The target is a metalloregulator ArsR/SmtB family transcription factor.

Target sequence: MRIFDILGDPVRRRILELLGTREMSAGELVEAIRGEFGISQPAVSQHLRVLREGGLSVVRAEAQRRLYTLRAEPLAEIEAWLAGFHTKPAKASDKKLRKEAKHGKKRKKHKAALAHLPKVPKRRKSKS

Starting minibinder sequence: SILESFKKFLKSLKAERGDDDDEIDDLLDLIEEFEETEDEKEKEKLAKIITKKASKIIKRLFQ

The predicted pose of the binder on its target:
Amino acid sequence: MRIFDILGDPVRRRILELLGTREMSAGELVEAIRGEFGISQPAVSQHLRVLREGGLSVVRAEAQRRLYTLRAEPLAEIEAWLAGFHTKPAKASDKKLRKEAKHGKKRKKHKAALAHLPKVPKRRKSKS
Amino acid sequence: SILESFKKFLKSLKAERGDDDDEIDDLLDLIEEFEETEDEKEKEKLAKIITKKASKIIKRLFQ
């Protein structure tokens, strides 16, 4: 499951926001989320399961309670992805190229304004 | 793809908060330009801007 799919749901983002302030029981989370979003208790419980299975929360037993805590490790994956955003050599990713056929269209259709720049025949052959 | 998942996530944020979405719209536009651009220097420039704006948005989620 992708981290952004998990974060794309406003209910799950609110749960994470609450857990960012303190540890909370399942009952406390259900009460807060039902009151704010008007969704069913099974729907809240399903969101909690998605967060836990995605690694964004952990649950521990304490006495007769289950306490949820935020886990930030999956967020570090976002940072790693962003850091690699501009370093990936295109040639190493042949599979990625299969849907980049769009790059054959960009030159005159959508971005005519961009075409006014002398599109650099800097073809890398200027490397010494 | 992670980038498509990220775009979908950004659109969800925009729909939720409407008024503060100029930053999100700007980021979405930058991502689309990044996908369309083949010039590696221009892609690198866009990637730096995208990374900076994305990190800011992600950090705000947990504030």
């Amino acid at each position: 499951m992708r981290i952004f799919d998990i974060l794309g749901d406003p209910v799950r983002r609110r749960i994470l926001e609450l857990l960012g302030t303190r540890e909370m029981s399942a009952g406390e989370l259900v009460e807060a989320i039902r009151g704010e979003f008007g969704i069913s208790q099974p729907a809240v419980s399903q969101h909690l399961r998605v967060l836990r299975e995605g690694g964004l929360s952990v649950v521990r037993a304490e006495a007769q309670r289950r306490l949820y805590t935020l886990r930030a490790e999956p967020l570090a994956e976002i940072e790693a992805w962003l850091a690699g955003f501009h370093t990936k050599p295109a040639k190493a990713s042949d599979k990625k190229l299969r849907k980049e056929a769009k790059h054959g269209k960009k030159r005159k259709k959508h971005k005519a304004a961009l075409a006014h720049l002398p599109k650099v025949p800097k073809r890398r052959k200027s490397k010494s | 793809s992670i980038l498509e998942s990220f775009k979908k996530f950004l659109k969800s944020l925009k729909a939720e908060r409407g008024d503060d979405d100029d930053e999100i719209d700007d980021l979405l536009d930058l991502i689309e330009e990044f996908e369309e651009t083949e010039d590696e220097k221009e892609k690198e420039k866009l990637a730096k801007i995208i990374t900076k704006k994305a990190s800011k948005i992600i950090k705000r989620l947990f504030q």

Every structure and effect described here rests on a computed prediction, not a measurement.

Does the binder gain or lose affinity with F to K at position 6 and S to D at position 12? It loses a great deal of predicted affinity. In the starting binder's first helix, F6 rests against target F4 and W81, and S12 hydrogen-bonds to the target's G8 backbone. The mutant cannot be placed reliably, perhaps because charged lysine suits that aromatic patch poorly.

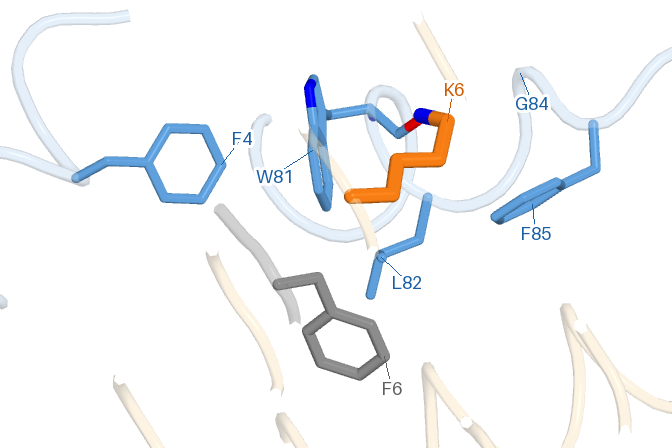
F to K at position 6, old side chain gray and new orange, with target residues including F4 and W81 in blue. Dashes in these pictures mark polar contacts in a single prediction; the text goes by what most predictions agree on, which may be fewer bonds.

Do S to D at position 5 and E to D at position 16 make the binder stickier? Yes, much stickier in the prediction. Binder D5 keeps the contact with target F4 and adds a hydrogen bond to the target's M1 backbone. The shorter acid at 16 still meets target P10 and pairs with R13. The binder also shifts, so the cause is uncertain. This mutant becomes the parent, on which further mutations are made.

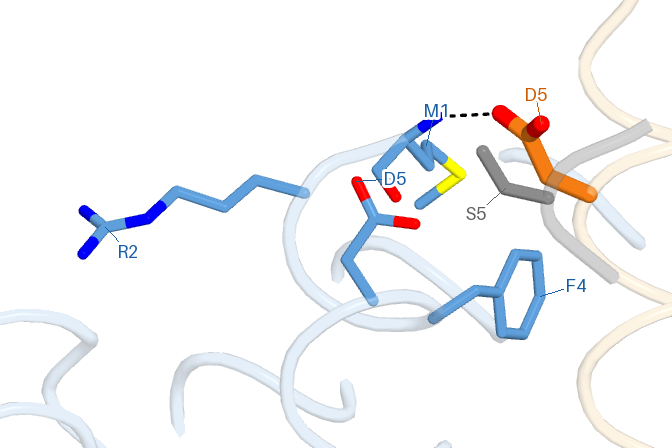
S to D at position 5, with target M1, R2, F4 and D5.

How is recognition affected by F to V at position 6 and F to L at position 34? Predicted recognition suffers badly, and no dependable pose emerges. The parent's F6 touches target F4 and W81, while F34, in the second helix, touches target F85. Smaller aliphatic groups may cover these rings less well.

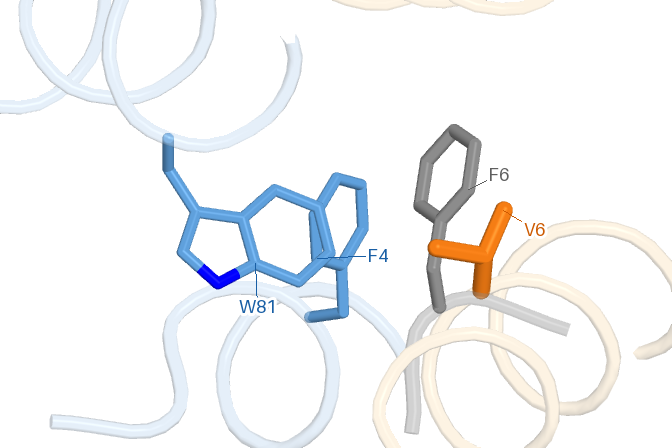
F to V at position 6, with target F4 and W81.

Is affinity gained or lost with F to I at position 34 and I to Y at position 58? Predicted affinity falls steeply, leaving the binder's placement uncertain. The parent's I58, in the third helix, sits against target L75 and I78. Tyrosine may be too bulky there, or the binder may miss the ring facing target F85.

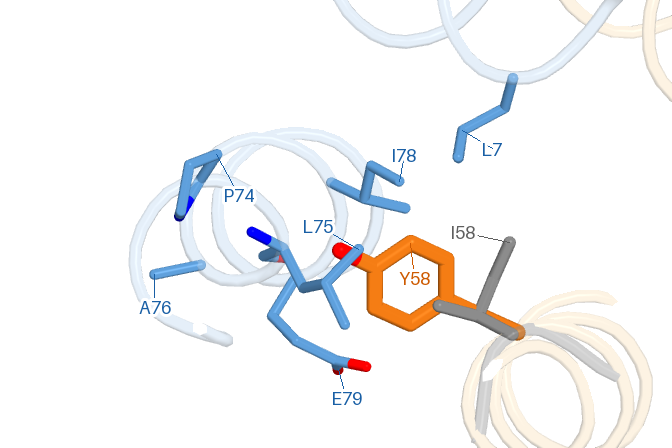
I to Y at position 58, overlaid on the parent's pose, with target L75, I78 and E79.

Is the binder stickier with F to W at position 6 and A to R at position 47? No, it is predicted to be far less sticky. W6 keeps its aromatic partners and reaches target I78 and L82. R47 hydrogen-bonds to the target's F85 backbone and trades H86 for K88. Despite the new contacts, the extra bulk may force a poorer fit.

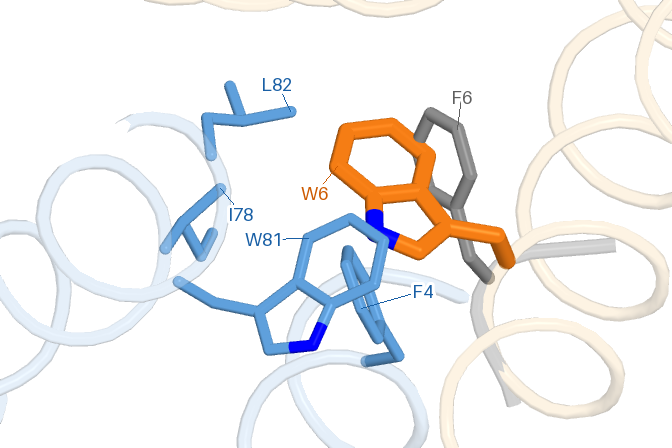
F to W at position 6, with target F4, I78, W81 and L82.

What happens to recognition with I to M at position 2 and K to R at position 59? Modelled recognition improves, and both mutations are kept. M2 touches target M1, F4 and W81, as isoleucine does. Whereas K59 has no stable partner, R59 forms a salt bridge with target E79. That is a plausible source of the gain, although binder L61 and F62 also pick up target L7 and L56.

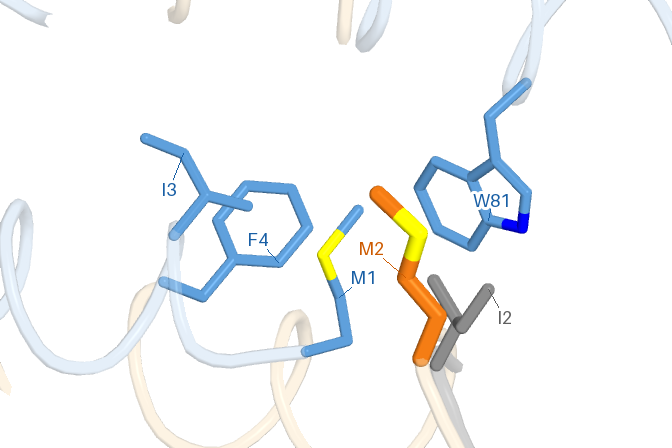
I to M at position 2, with target M1, F4 and W81.

Does affinity rise or fall with L to M at position 13 and A to L at position 47? Computed affinity falls sharply. Position 13 still meets target R13, and 47 still meets F85 and H86, so these contacts explain little. The binder does move, and its S55 loses a hydrogen bond to target E79.

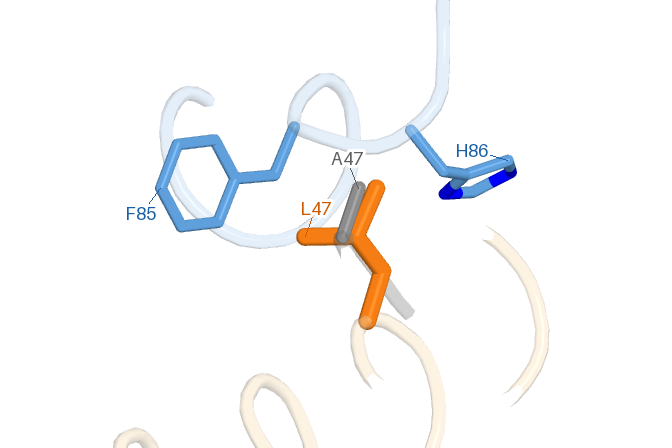
A to L at position 47, with target F85 and H86.

Do F to Y at position 9 and E to R at position 44 give a stickier binder? No, it is modelled as less sticky. Y9 stays against target F4 and L7, where a hydroxyl may be unwelcome. R44 gives up glutamate's faint contact with target H86, and binder S55 again loses its bond to target E79.

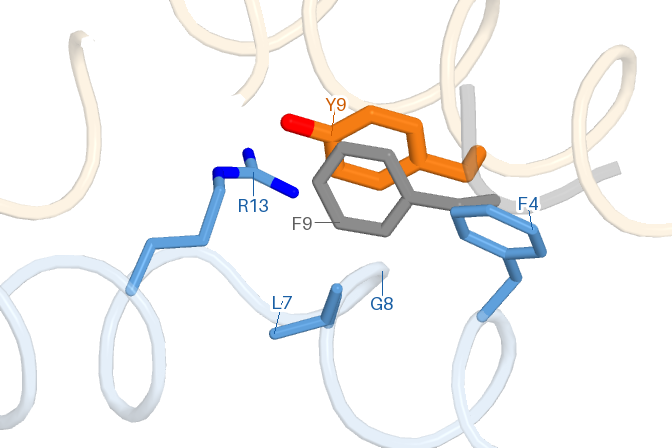
F to Y at position 9, with target F4, L7, G8 and R13.

How does recognition respond to F to H at position 9 and L to G at position 13? It suffers greatly in the prediction, with no trustworthy pose. Histidine is more polar than the ring that covers target F4 and L7. Glycine removes the side chain lying along target R13 and may loosen the binder's first helix.

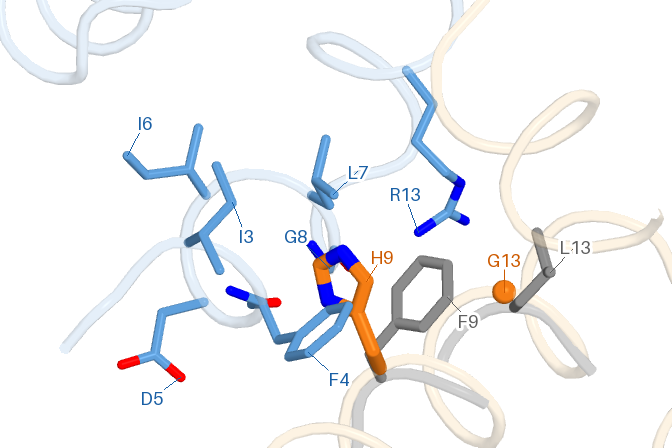
F to H at position 9 and L to G at position 13, overlaid on the parent's pose, with target F4, L7 and R13.

Does the binder gain or lose affinity with E to Y at position 44 and K to N at position 48? Neither; predicted affinity is about the same, so the parent stays. Y44 reaches target H86, T87 and K88, while N48 retains the contact with H86. Extra contact here seems to count for little.

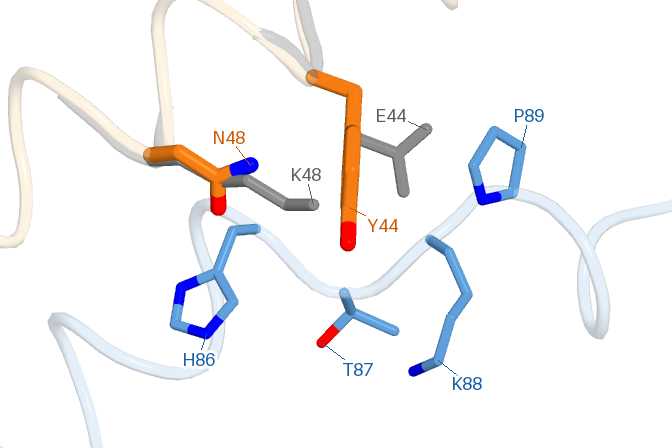
E to Y at position 44 and K to N at position 48, with target H86, T87 and K88.

Do E to D at position 38 and T to G at position 51 increase stickiness? No, predicted stickiness drops. D38, in a loop, only grazes target K99. The parent's T51 nestles against target L82 and hydrogen-bonds to its backbone, whereas glycine loses that bond and most of the contact.

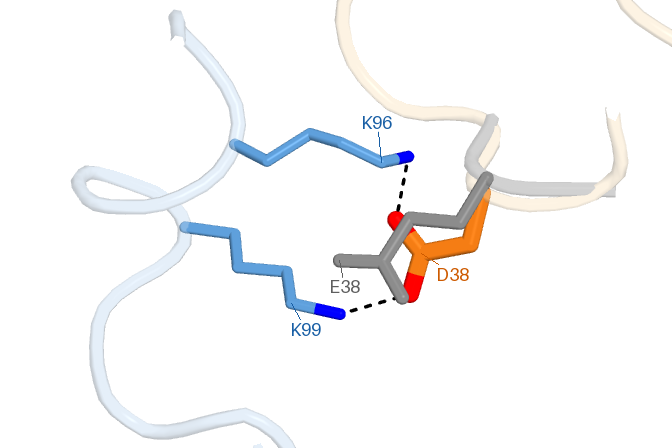
E to D at position 38, with target K96 and K99.

What do K to R at position 8 and T to G at position 51 do to recognition? Computed recognition suffers. R8, replacing an unpartnered lysine, pairs with target D5 but also approaches the positive R2. G51 again hardly reaches target L82. Two losses sharing this glycine suggest that the threonine matters.

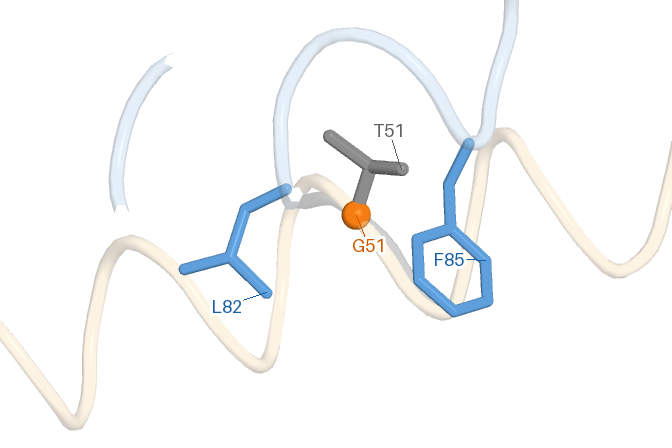
T to G at position 51, with target L82 and F85.

Is affinity gained or lost with S to Y at position 12 and Q to R at position 63? Predicted affinity declines. Y12 forfeits serine's hydrogen bond to the target's G8 backbone and finds no lasting substitute. This seems the likelier cause, since position 63 merely brushes target E17 either way.

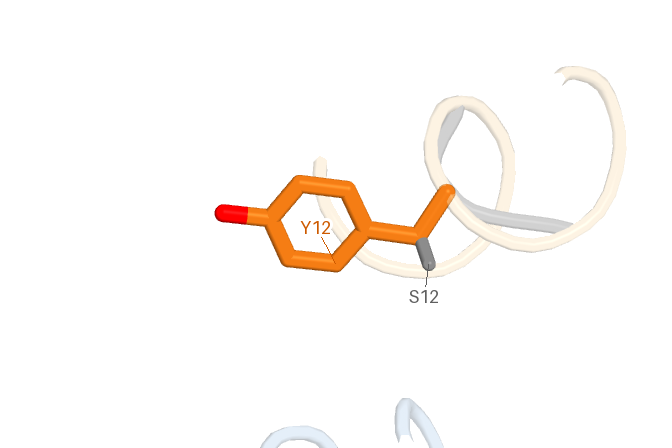
S to Y at position 12, with no target residue near enough to draw.

Do A to G at position 54 and S to I at position 55 make the binder stickier? Yes, it is predicted to be stickier, and this mutant becomes the parent. G54 largely withdraws from target L82, while I55 exchanges serine's hydrogen bond to target E79 for packing against E79 and L82. Binder F6 also reaches L82, so better coverage of that leucine may explain the gain.

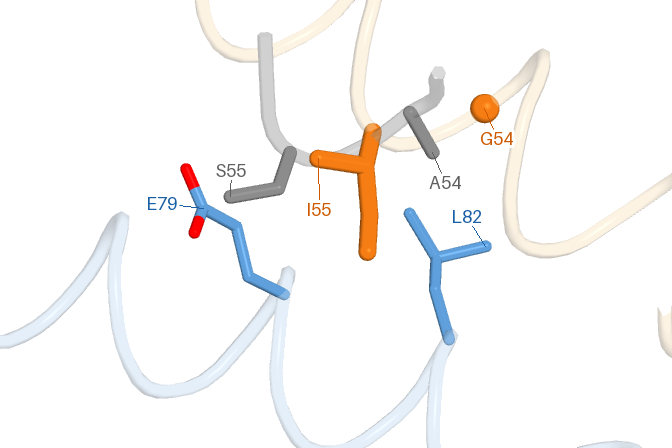
A to G at position 54 and S to I at position 55, with target E79 and L82.

How does recognition change with F to L at position 6 and G to L at position 54? Modelled recognition suffers severely. L6 keeps target F4 and W81 but loses L82, which binder L54 now contacts. The missing ring or the added bulk may unseat the binder, whose D5 loses a salt bridge to target R2.

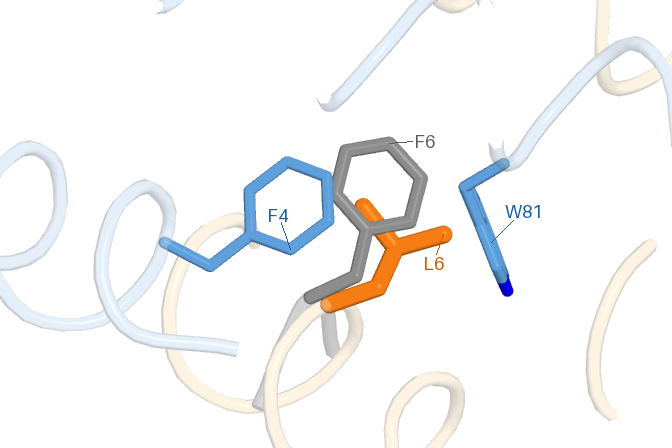
F to L at position 6, with target F4 and W81.

Does affinity rise or fall with F to Y at position 34 and K to R at position 48? Neither; computed affinity is essentially conserved, and the parent is retained. Y34 still meets target F85 and R48 still meets target H86, consistent with preserving the ring and the charge.

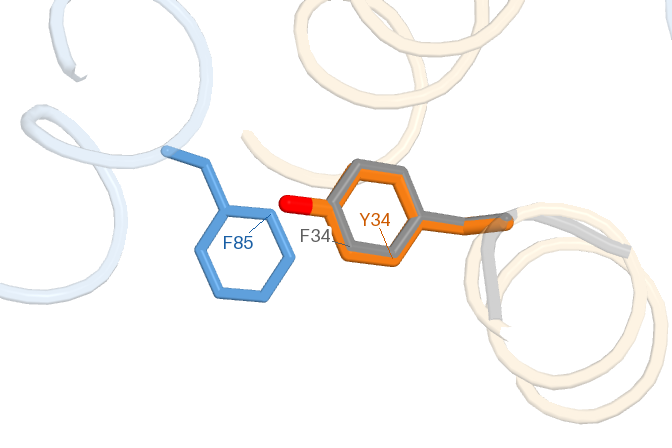
F to Y at position 34, with target F85.

Is the binder stickier with A to L at position 47 and I to Q at position 58? No, it is predicted to be much less sticky, and its pose is unresolved. Leucine may crowd target F85 and H86, while glutamine offers a polar group to the target's hydrophobic I78.

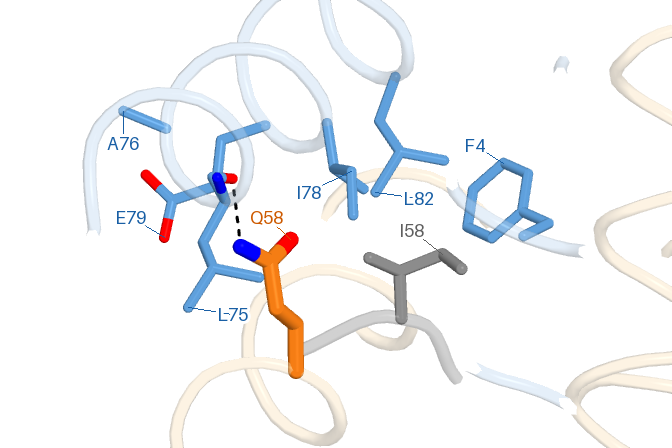
I to Q at position 58, with target L75, I78 and L82.

The best design overall carries M2, D5, D16, G54, I55 and R59, and is predicted to bind far better than the starting binder.

Final sequence: SMLEDFKKFLKSLKADRGDDDDEIDDLLDLIEEFEETEDEKEKEKLAKIITKKGIKIIRRLFQ

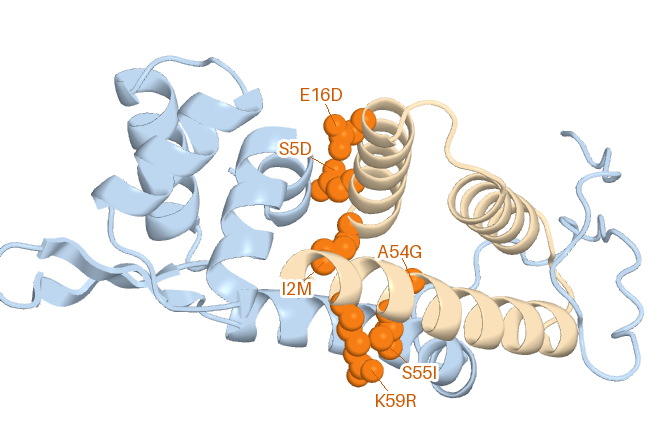
The final complex, target pale blue and binder pale orange, with side chains that differ from the start as orange spheres.

The predictions favor a binder that covers the target's hydrophobic F4, L7, I78, W81, L82 and F85 with closely fitting side chains. Because mutations come in pairs, individual preferences are inferences: phenylalanine at binder positions 6 and 9, an aromatic ring at 34, small alanine at 47, and isoleucine at 55 and 58. Around this core, they favor S12 and T51 for hydrogen bonds to the target backbone, aspartates at 5 and 16 facing target R2 and R13, and arginine at 59 facing target E79. They disfavor replacing F6, enlarging A47, putting more polar groups at 9 or 58, and removing the small hydroxyl side chains at 12 and 51.